Side-chain replacements in a minibinder against a methyl-accepting chemotaxis protein

The target, from a methyl-accepting chemotaxis protein of Pseudomonadota: QEIGRQVAGSAELAQRAVHEADQTGTLVQELSAAVSRIGDVVGLISNIAGQTNLLALNATIEAARAGAAGKGFAVVASEVKALAEQTAKATNEISGQIAQIQGSTGQAVTSIGGITGRIR

The starting binder, 65 residues long: SRGLSILERLLKRLVKAVERALKMGPKNKEQVKKTIKKLKEAVELVKEAKKEAKEEEKKISHHHN

The predicted pose of the binder on its target:
């Protein structure tokens, strides 16, 4: 009789553990999707920074062709190039942080799968 | 995240710098206008990413509690 109660109580605890693992898995999947979307945005910005850097290079060439008349333009073109480079560097740093989160999310998925597999 | 806030500020500064370049009368005004449009769209995307990151932080904190 006491063994029968312990078995029933253990089954209820196992069912609660499966339910909580499933809820956690859903949250991790939502986090993974959100991180992926943030990564896409960061990648797009990296691309735009590269395009802006090339525009600034072309502007520097135009300024050189204008000689003295292009000096003011050259200063602004140099500033655009510097900001584009800083932007690319910032996107690289954020991409590294995204990769770390994606790795942690993958480990969480594996751990949750291990919990679900043991209980089933 | 905090990196996204830094990126947002850098992008806003870049928009201003490119707008100054446009006002100085470059020959390729259409290319400069396209770049400004793309940069402004990127600012909006960073703002959306910041909101999404904060929403995910809320879900994690609420679940942890």
């Amino acid at each position: 009789q006491e063994i029968g109660r312990q078995v029933a109580g253990s089954a209820e605890l196992a069912q609660r553990a499966v339910h909580e693992a499933d809820q956690t898995g859903t949250l991790v999947q939502e986090l993974s999707a959100a991180v992926s979307r943030i990564g896409d945005v960061v990648g797009l910005i990296s691309n735009i920074a590269g395009q802006t850097n090339l525009l600034a290079l072309n502007a520097t060439i135009e300024a050189a062709r204008a000689g003295a008349a292009g000096k003011g333009f050259a200063v602004v073109a140099s500033e655009v190039k510097a900001l584009a480079e800083q932007t690319a560097k910032a996107t690289n740093e954020i991409s590294g942080q995204i990769a770390q989160i994606q790795g942690s999310t993958g480990q969480a998925v594996t751990s949750i799968g291990g919990i679900t597999g043991r209980i089933r | 995240s905090r990196g996204l806030s830094i990126l947002e500020r850098l992008l806003k500064r870049l928009v201003k710098a490119v707008e100054r370049a446009l006002k100085m009368g470059p020959k390729n005004k259409e290319q400069v206008k396209k770049t400004i449009k793309k940069l402004k769209e990127a600012v909006e995307l960073v703002k959306e990413a910041k909101k999404e990151a904060k929403e995910e932080e809320k879900k994690i904190s609420h679940h942890h509690n």

The site was a long, largely nonpolar stretch of the target's helices. The binder's first helix lay mainly along target residues G72 to I94, and its second along T24 to L55, with the connecting loop beside target F73. Binder R20, E52 and K59 formed salt bridges with target E79, R37 and E30, respectively. All structures and outcomes described here were computed, and none was confirmed by experiment. Each mutant was built from, and compared with, the best design up to that point, called the parent.

1. P26M replaced a proline in the binder's loop that rested against target F73. The mutant was predicted to be the stronger binder and became the parent. Methionine kept the F73 contact, while neighboring binder K27 reached target E62. Proline restricts the backbone, so its removal may have let the loop settle more favorably, whatever the methionine itself contributed.

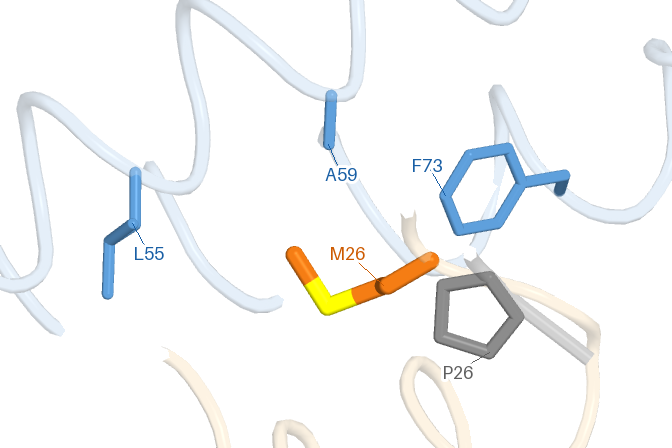
P26M is shown with target L55, A59 and F73, with the old side chain in gray, the new one in orange and target residues in blue. The close-ups each come from a single predicted structure, whose polar contacts are dashed; only those that persist from model to model count as bonds in the text.

2. L14A shortened a leucine of the first helix that lay among target T52, V80, L83 and A84. The replacement probably impaired binding and was dropped. Alanine only grazed L83, although binder M26 and V32 gained contacts with target A59 and L55. This parent apparently depended on the leucine to cover the nonpolar surface around target V80.

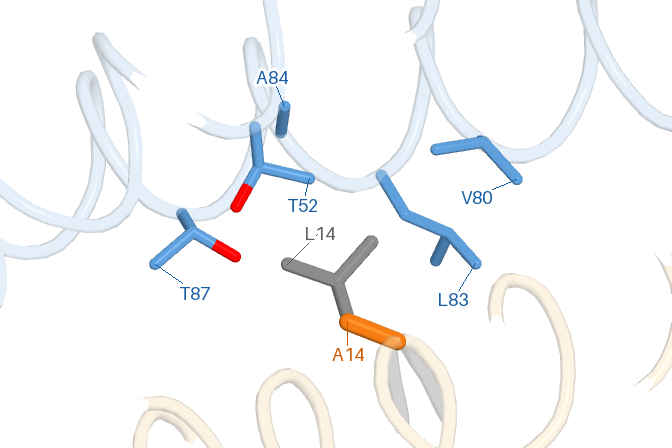
L14A is shown with target T52, V80, L83, A84 and T87.

3. A17M lengthened a first-helix alanine that sat against target E79 and V80. Relative to the parent, the mutant was predicted to bind more weakly, and A17 stayed. Methionine touched target V76, E79 and L83, but the salt bridge from binder R20 to E79 disappeared. The longer side chain may have crowded out that charge pair.

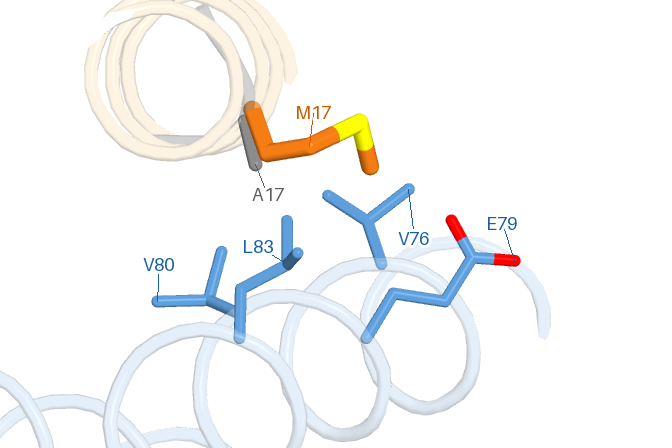
A17M is shown beside target V76, E79, V80 and L83.

4. L4F and L10H were made together in the first helix, where the leucines touched target I38 and Q86, respectively. The double mutant was computed to be the weaker binder and was set aside. Phenylalanine added target I94, and histidine stayed against Q86 and formed a hydrogen bond to it. These gains did not explain the decline, which this mutant alone could not assign to either replacement.

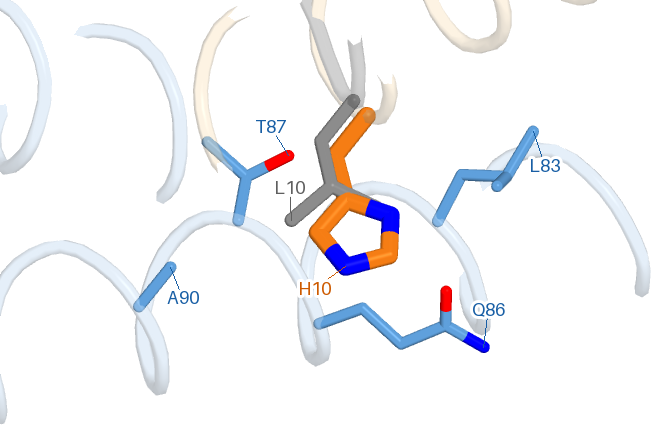
L10H is shown with target L83, Q86, T87 and A90.

5. E56M replaced a second-helix glutamate that lay against target L31 and A34, close to the like charge of target E30. The replacement was predicted to improve binding and was carried forward. Methionine kept both nonpolar contacts and rested against E30 as well, while binder V32 met target L55. A neutral side chain probably relieved the repulsion and better matched the leucine and alanine beneath it.

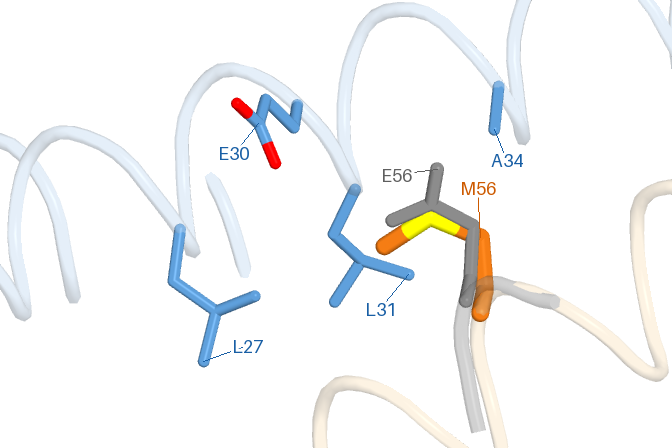
E56M is shown among target L27, E30, L31 and A34.

6. K38Q exchanged a second-helix lysine that lay along target I48 and formed a hydrogen bond to target Q51. Against the parent, the mutant was probably the stronger binder, and it took the parent's place. Glutamine held the I48 contact but lost the hydrogen bond, so the contacts did not explain the gain. An uncharged group may have been less costly to place beside isoleucine.

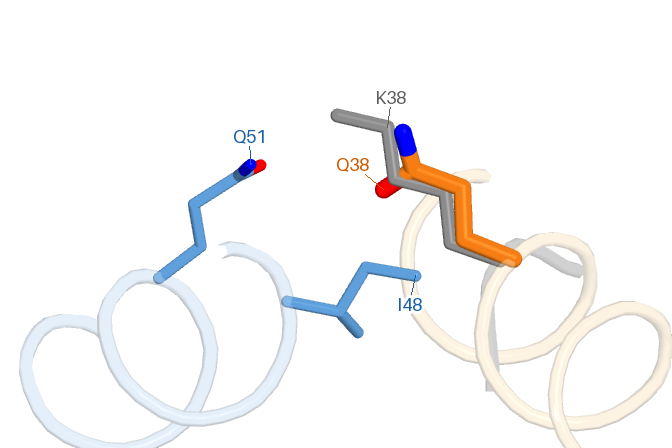
K38Q is shown next to target I48 and Q51.

7. L7F enlarged a first-helix leucine seated among target I45, T91 and I94. The resulting mutant was predicted to be a far weaker binder and was discarded. The ring added target A90, and binder L10 and Q31 gained target T87 and L55. However, binder L11 lost T87 and distant M56 lost target A34. The ring was probably too bulky for this recess and shifted the binder along the interface.

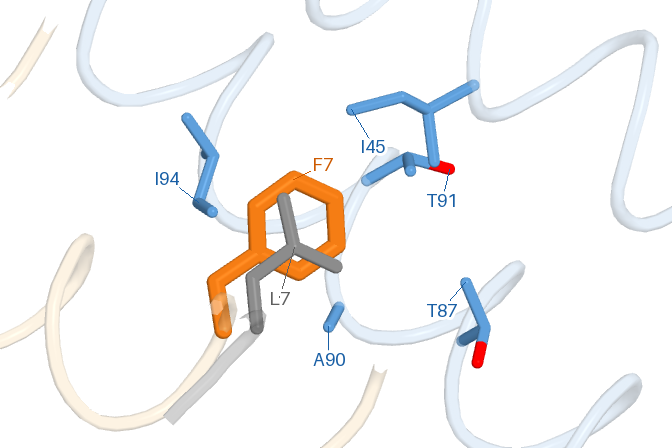
L7F is shown with target I45, T87, A90, T91 and I94.

8. R13F replaced a first-helix arginine that leaned on target L83. The change was predicted to weaken binding, and the arginine was retained. Phenylalanine touched the same leucine and nothing more, leaving no explanation in the contacts. Arginine may have suited the position because its stem can cover a nonpolar residue while its charged tip remains in water.

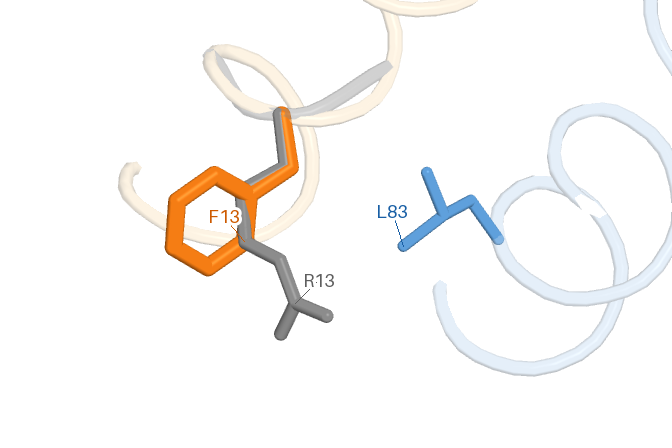
R13F is shown beside target L83.

9. A21M and V32I were introduced together. In the first helix, A21 only brushed target F73, V76 and V80, and in the second, V32 had no consistent target contact in this comparison. The mutant was computed to bind more strongly than the parent, and both replacements were kept. Methionine settled against V76 and V80, and isoleucine against target L55. Binder V46 gained target I45, while binder A17 lost V80 and M26 lost L55. The larger side chains probably filled spare nonpolar space, but their separate shares were unknown.

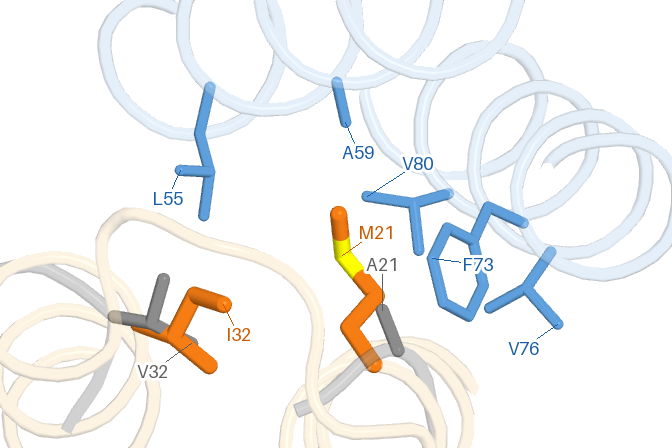
A21M and V32I are shown with target L55, A59, F73, V76 and V80.

10. L14A was made again on the new parent, in which the leucine still touched target T52, V80, L83 and A84. This mutant was predicted to be neither stronger nor weaker, and L14 stayed. Alanine kept only L83, while binder L7, M21 and M26 gained target T87, L55 and E62, respectively. With M21 now also covering target V80, the leucine may have mattered less than in mutant 2, although the parents differed at other positions too.

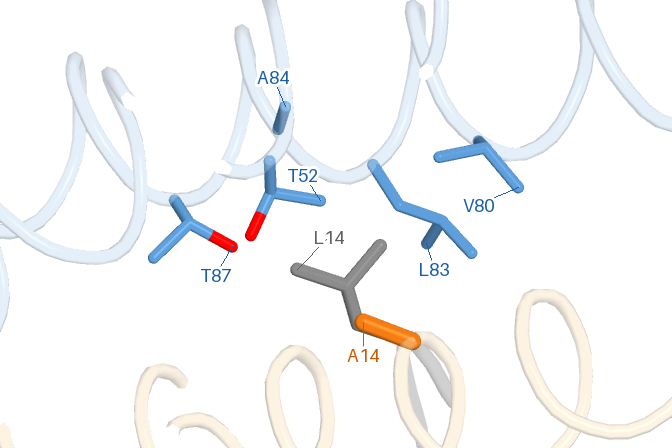
L14A is shown again with target T52, V80, L83, A84 and T87.

11. A49S added a hydroxyl to a second-helix alanine facing target I38. It probably made no difference to binding and was not adopted. Serine preserved the contact. Binder M21 and M26 gained target L55 and E62, while binder L14 and V46 lost target A84 and I45. Serine was presumably small enough to fit, but found no hydrogen-bond partner on the target.

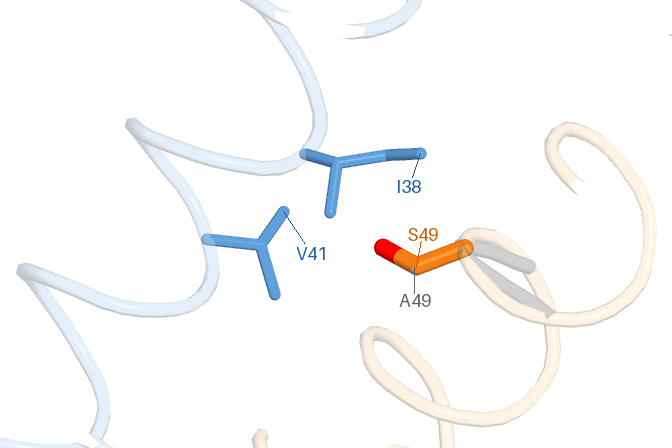
A49S is shown near target I38 and V41.

12. A42Y put an aromatic ring in place of a second-helix alanine lying against target I45. Compared with the parent, the mutant was predicted to bind far more weakly and was rejected. Tyrosine spread over target L44, I45 and I48, and binder M26 reached target E62. Yet binder L11, T35 and A49 lost target T87, T52 and I38, respectively. The added bulk probably propped the binder away from the target.

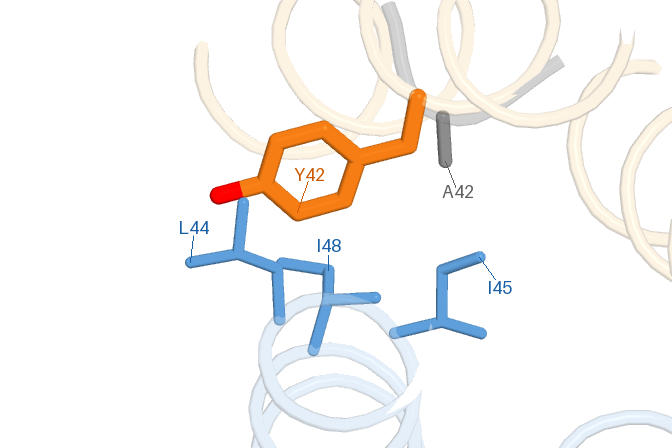
A42Y is shown against target L44, I45 and I48.

13. L4F was made alone, at a leucine that in this parent only skimmed target I38, V42 and I94. The mutant was computed to bind about as well as the parent, which was kept. Phenylalanine made fuller contact with these residues, and binder M26 met target E62, with no evident benefit. This cast suspicion on L10H in mutant 4, but the change of parent left the matter unsettled.

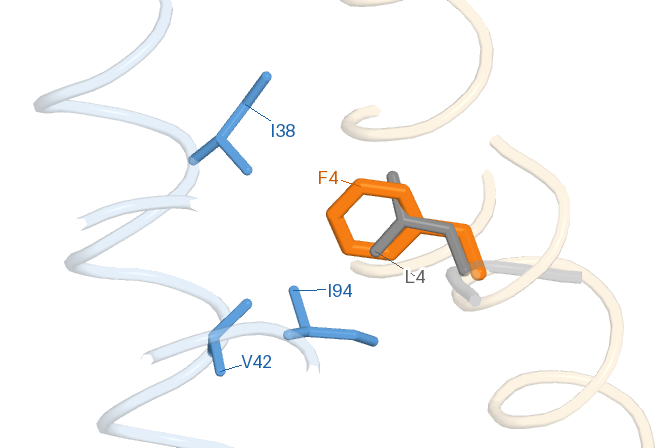
L4F is shown with target I38, V42 and I94.

14. M26W enlarged the loop methionine, which touched target A59 and F73. The replacement was predicted to leave binding essentially unchanged, and M26 remained. Tryptophan held F73 and traded A59 for target E62. The loop apparently had room for a large ring but gained nothing from it.

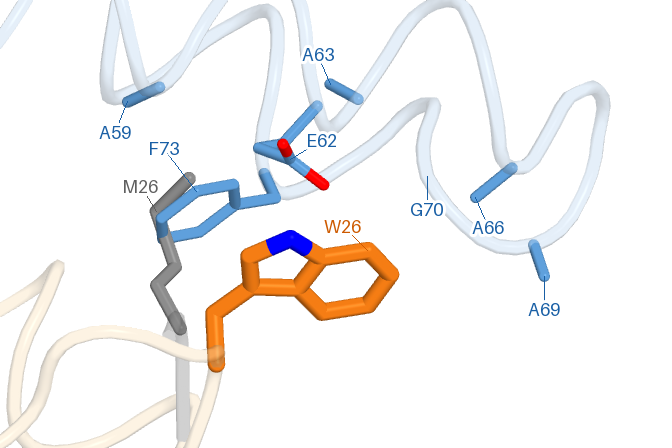
M26W is shown with target A59, E62, A63, A66, A69, G70 and F73.

15. L39I exchanged a second-helix leucine resting on target I48 for its isomer. Beside the parent, the mutant was probably the weaker binder, and it was dropped. Isoleucine made only glancing contact with target I48 and T52. Because it branches nearer the backbone, it likely could not place its bulk where leucine did, despite being similarly hydrophobic.

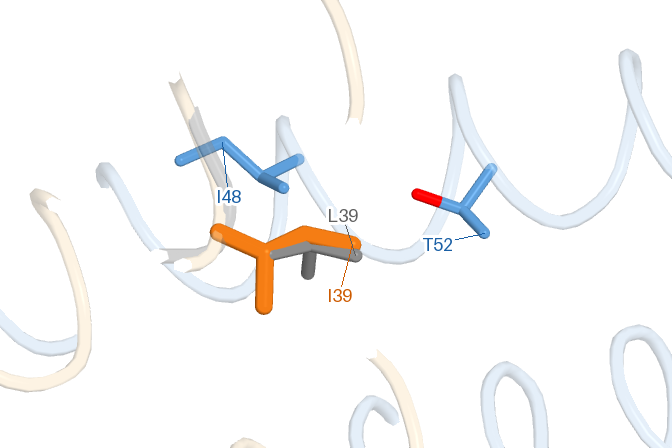
L39I is shown beside target I48 and T52.

16. I60F replaced an isoleucine near the end of the second helix that touched target L31. The mutant was predicted to be neither the stronger nor the weaker binder, and the parent stood. Phenylalanine kept L31 and extended to target L27. Near the end of the interface, the extra contact may have been too exposed to matter.

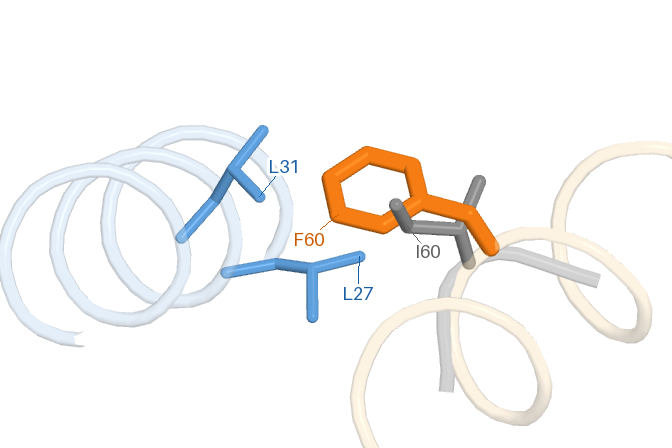
I60F is shown with target L27 and L31.

17. A42I placed a branched aliphatic side chain at the binder alanine facing target I45. It was predicted to impair binding severely and was discarded. Isoleucine touched target L44, I45 and I48, and binder L7 gained target A90. As with tyrosine, binder L11 lost target T87 and binder A49 lost target I38. The shared pattern suggested that size was the obstacle, whether aromatic or aliphatic.

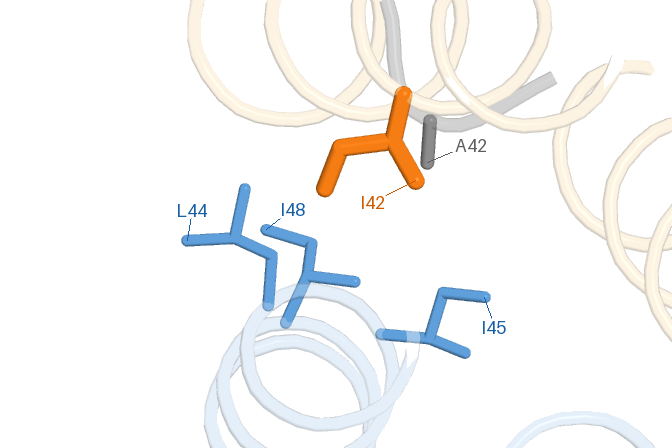
A42I is shown against target L44, I45 and I48.

18. M26G removed the loop side chain that lay against target A59 and F73. The mutant was computed to be as good a binder as the parent, which was retained. Glycine came only marginally into contact with target E62 and F73, while binder M21 gained target L55 and F73. Since glycine, methionine and tryptophan performed alike here, the gain in mutant 1 may have come chiefly from losing proline, although M21 could also have compensated for the missing side chain.

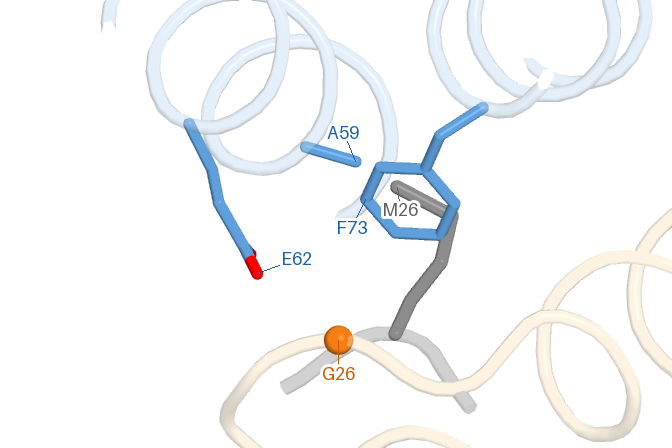
M26G is shown with target A59, E62 and F73.

The best design overall was mutant 9, which carried A21M, P26M, V32I, K38Q and E56M and was predicted to bind far better than the starting design, with a confidently modelled interface.

Its sequence: SRGLSILERLLKRLVKAVERMLKMGMKNKEQIKKTIKQLKEAVELVKEAKKEAKEMEKKISHHHN

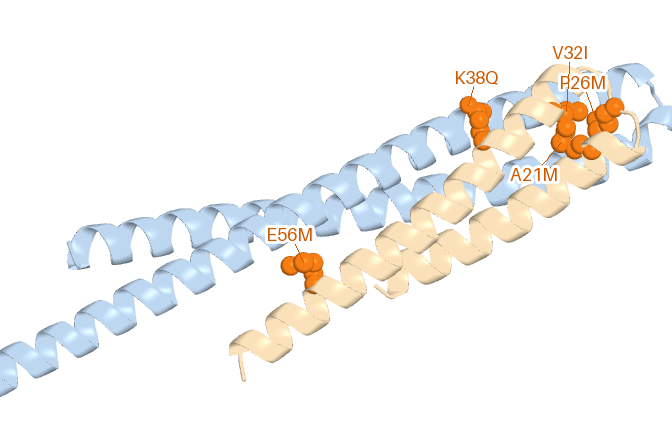
The whole final complex is shown with the target in pale blue, the binder in pale orange and the side chains that differ from the start as orange spheres.

Against this target, the predictions favored a long nonpolar face with side chains sized to the available space. Leucine was preferred to phenylalanine at binder position 7, among target I45, T91 and I94, and to isoleucine at position 39, against target I48. Binder L14 covered the region around target V80 and L83, though it became dispensable in the later parent. Methionine at 21 and isoleucine at 32 were favored as a pair, reaching target V76, V80 and L55. Alanine was favored at 42, opposite target I45, and at 17, beside the salt bridge from binder R20 to target E79.

The predictions also favored neutral methionine over glutamate at binder position 56 near target E30, glutamine over lysine at 38, and arginine over phenylalanine at 13. Loop position 26 accepted small and large residues alike once proline was gone, and neither aromatic rings at 4 and 60 nor serine at 49 brought a predicted benefit. Above all, the predictions argued against extra bulk at binder positions 7 and 42, where new local contacts came at the expense of contacts elsewhere along the interface.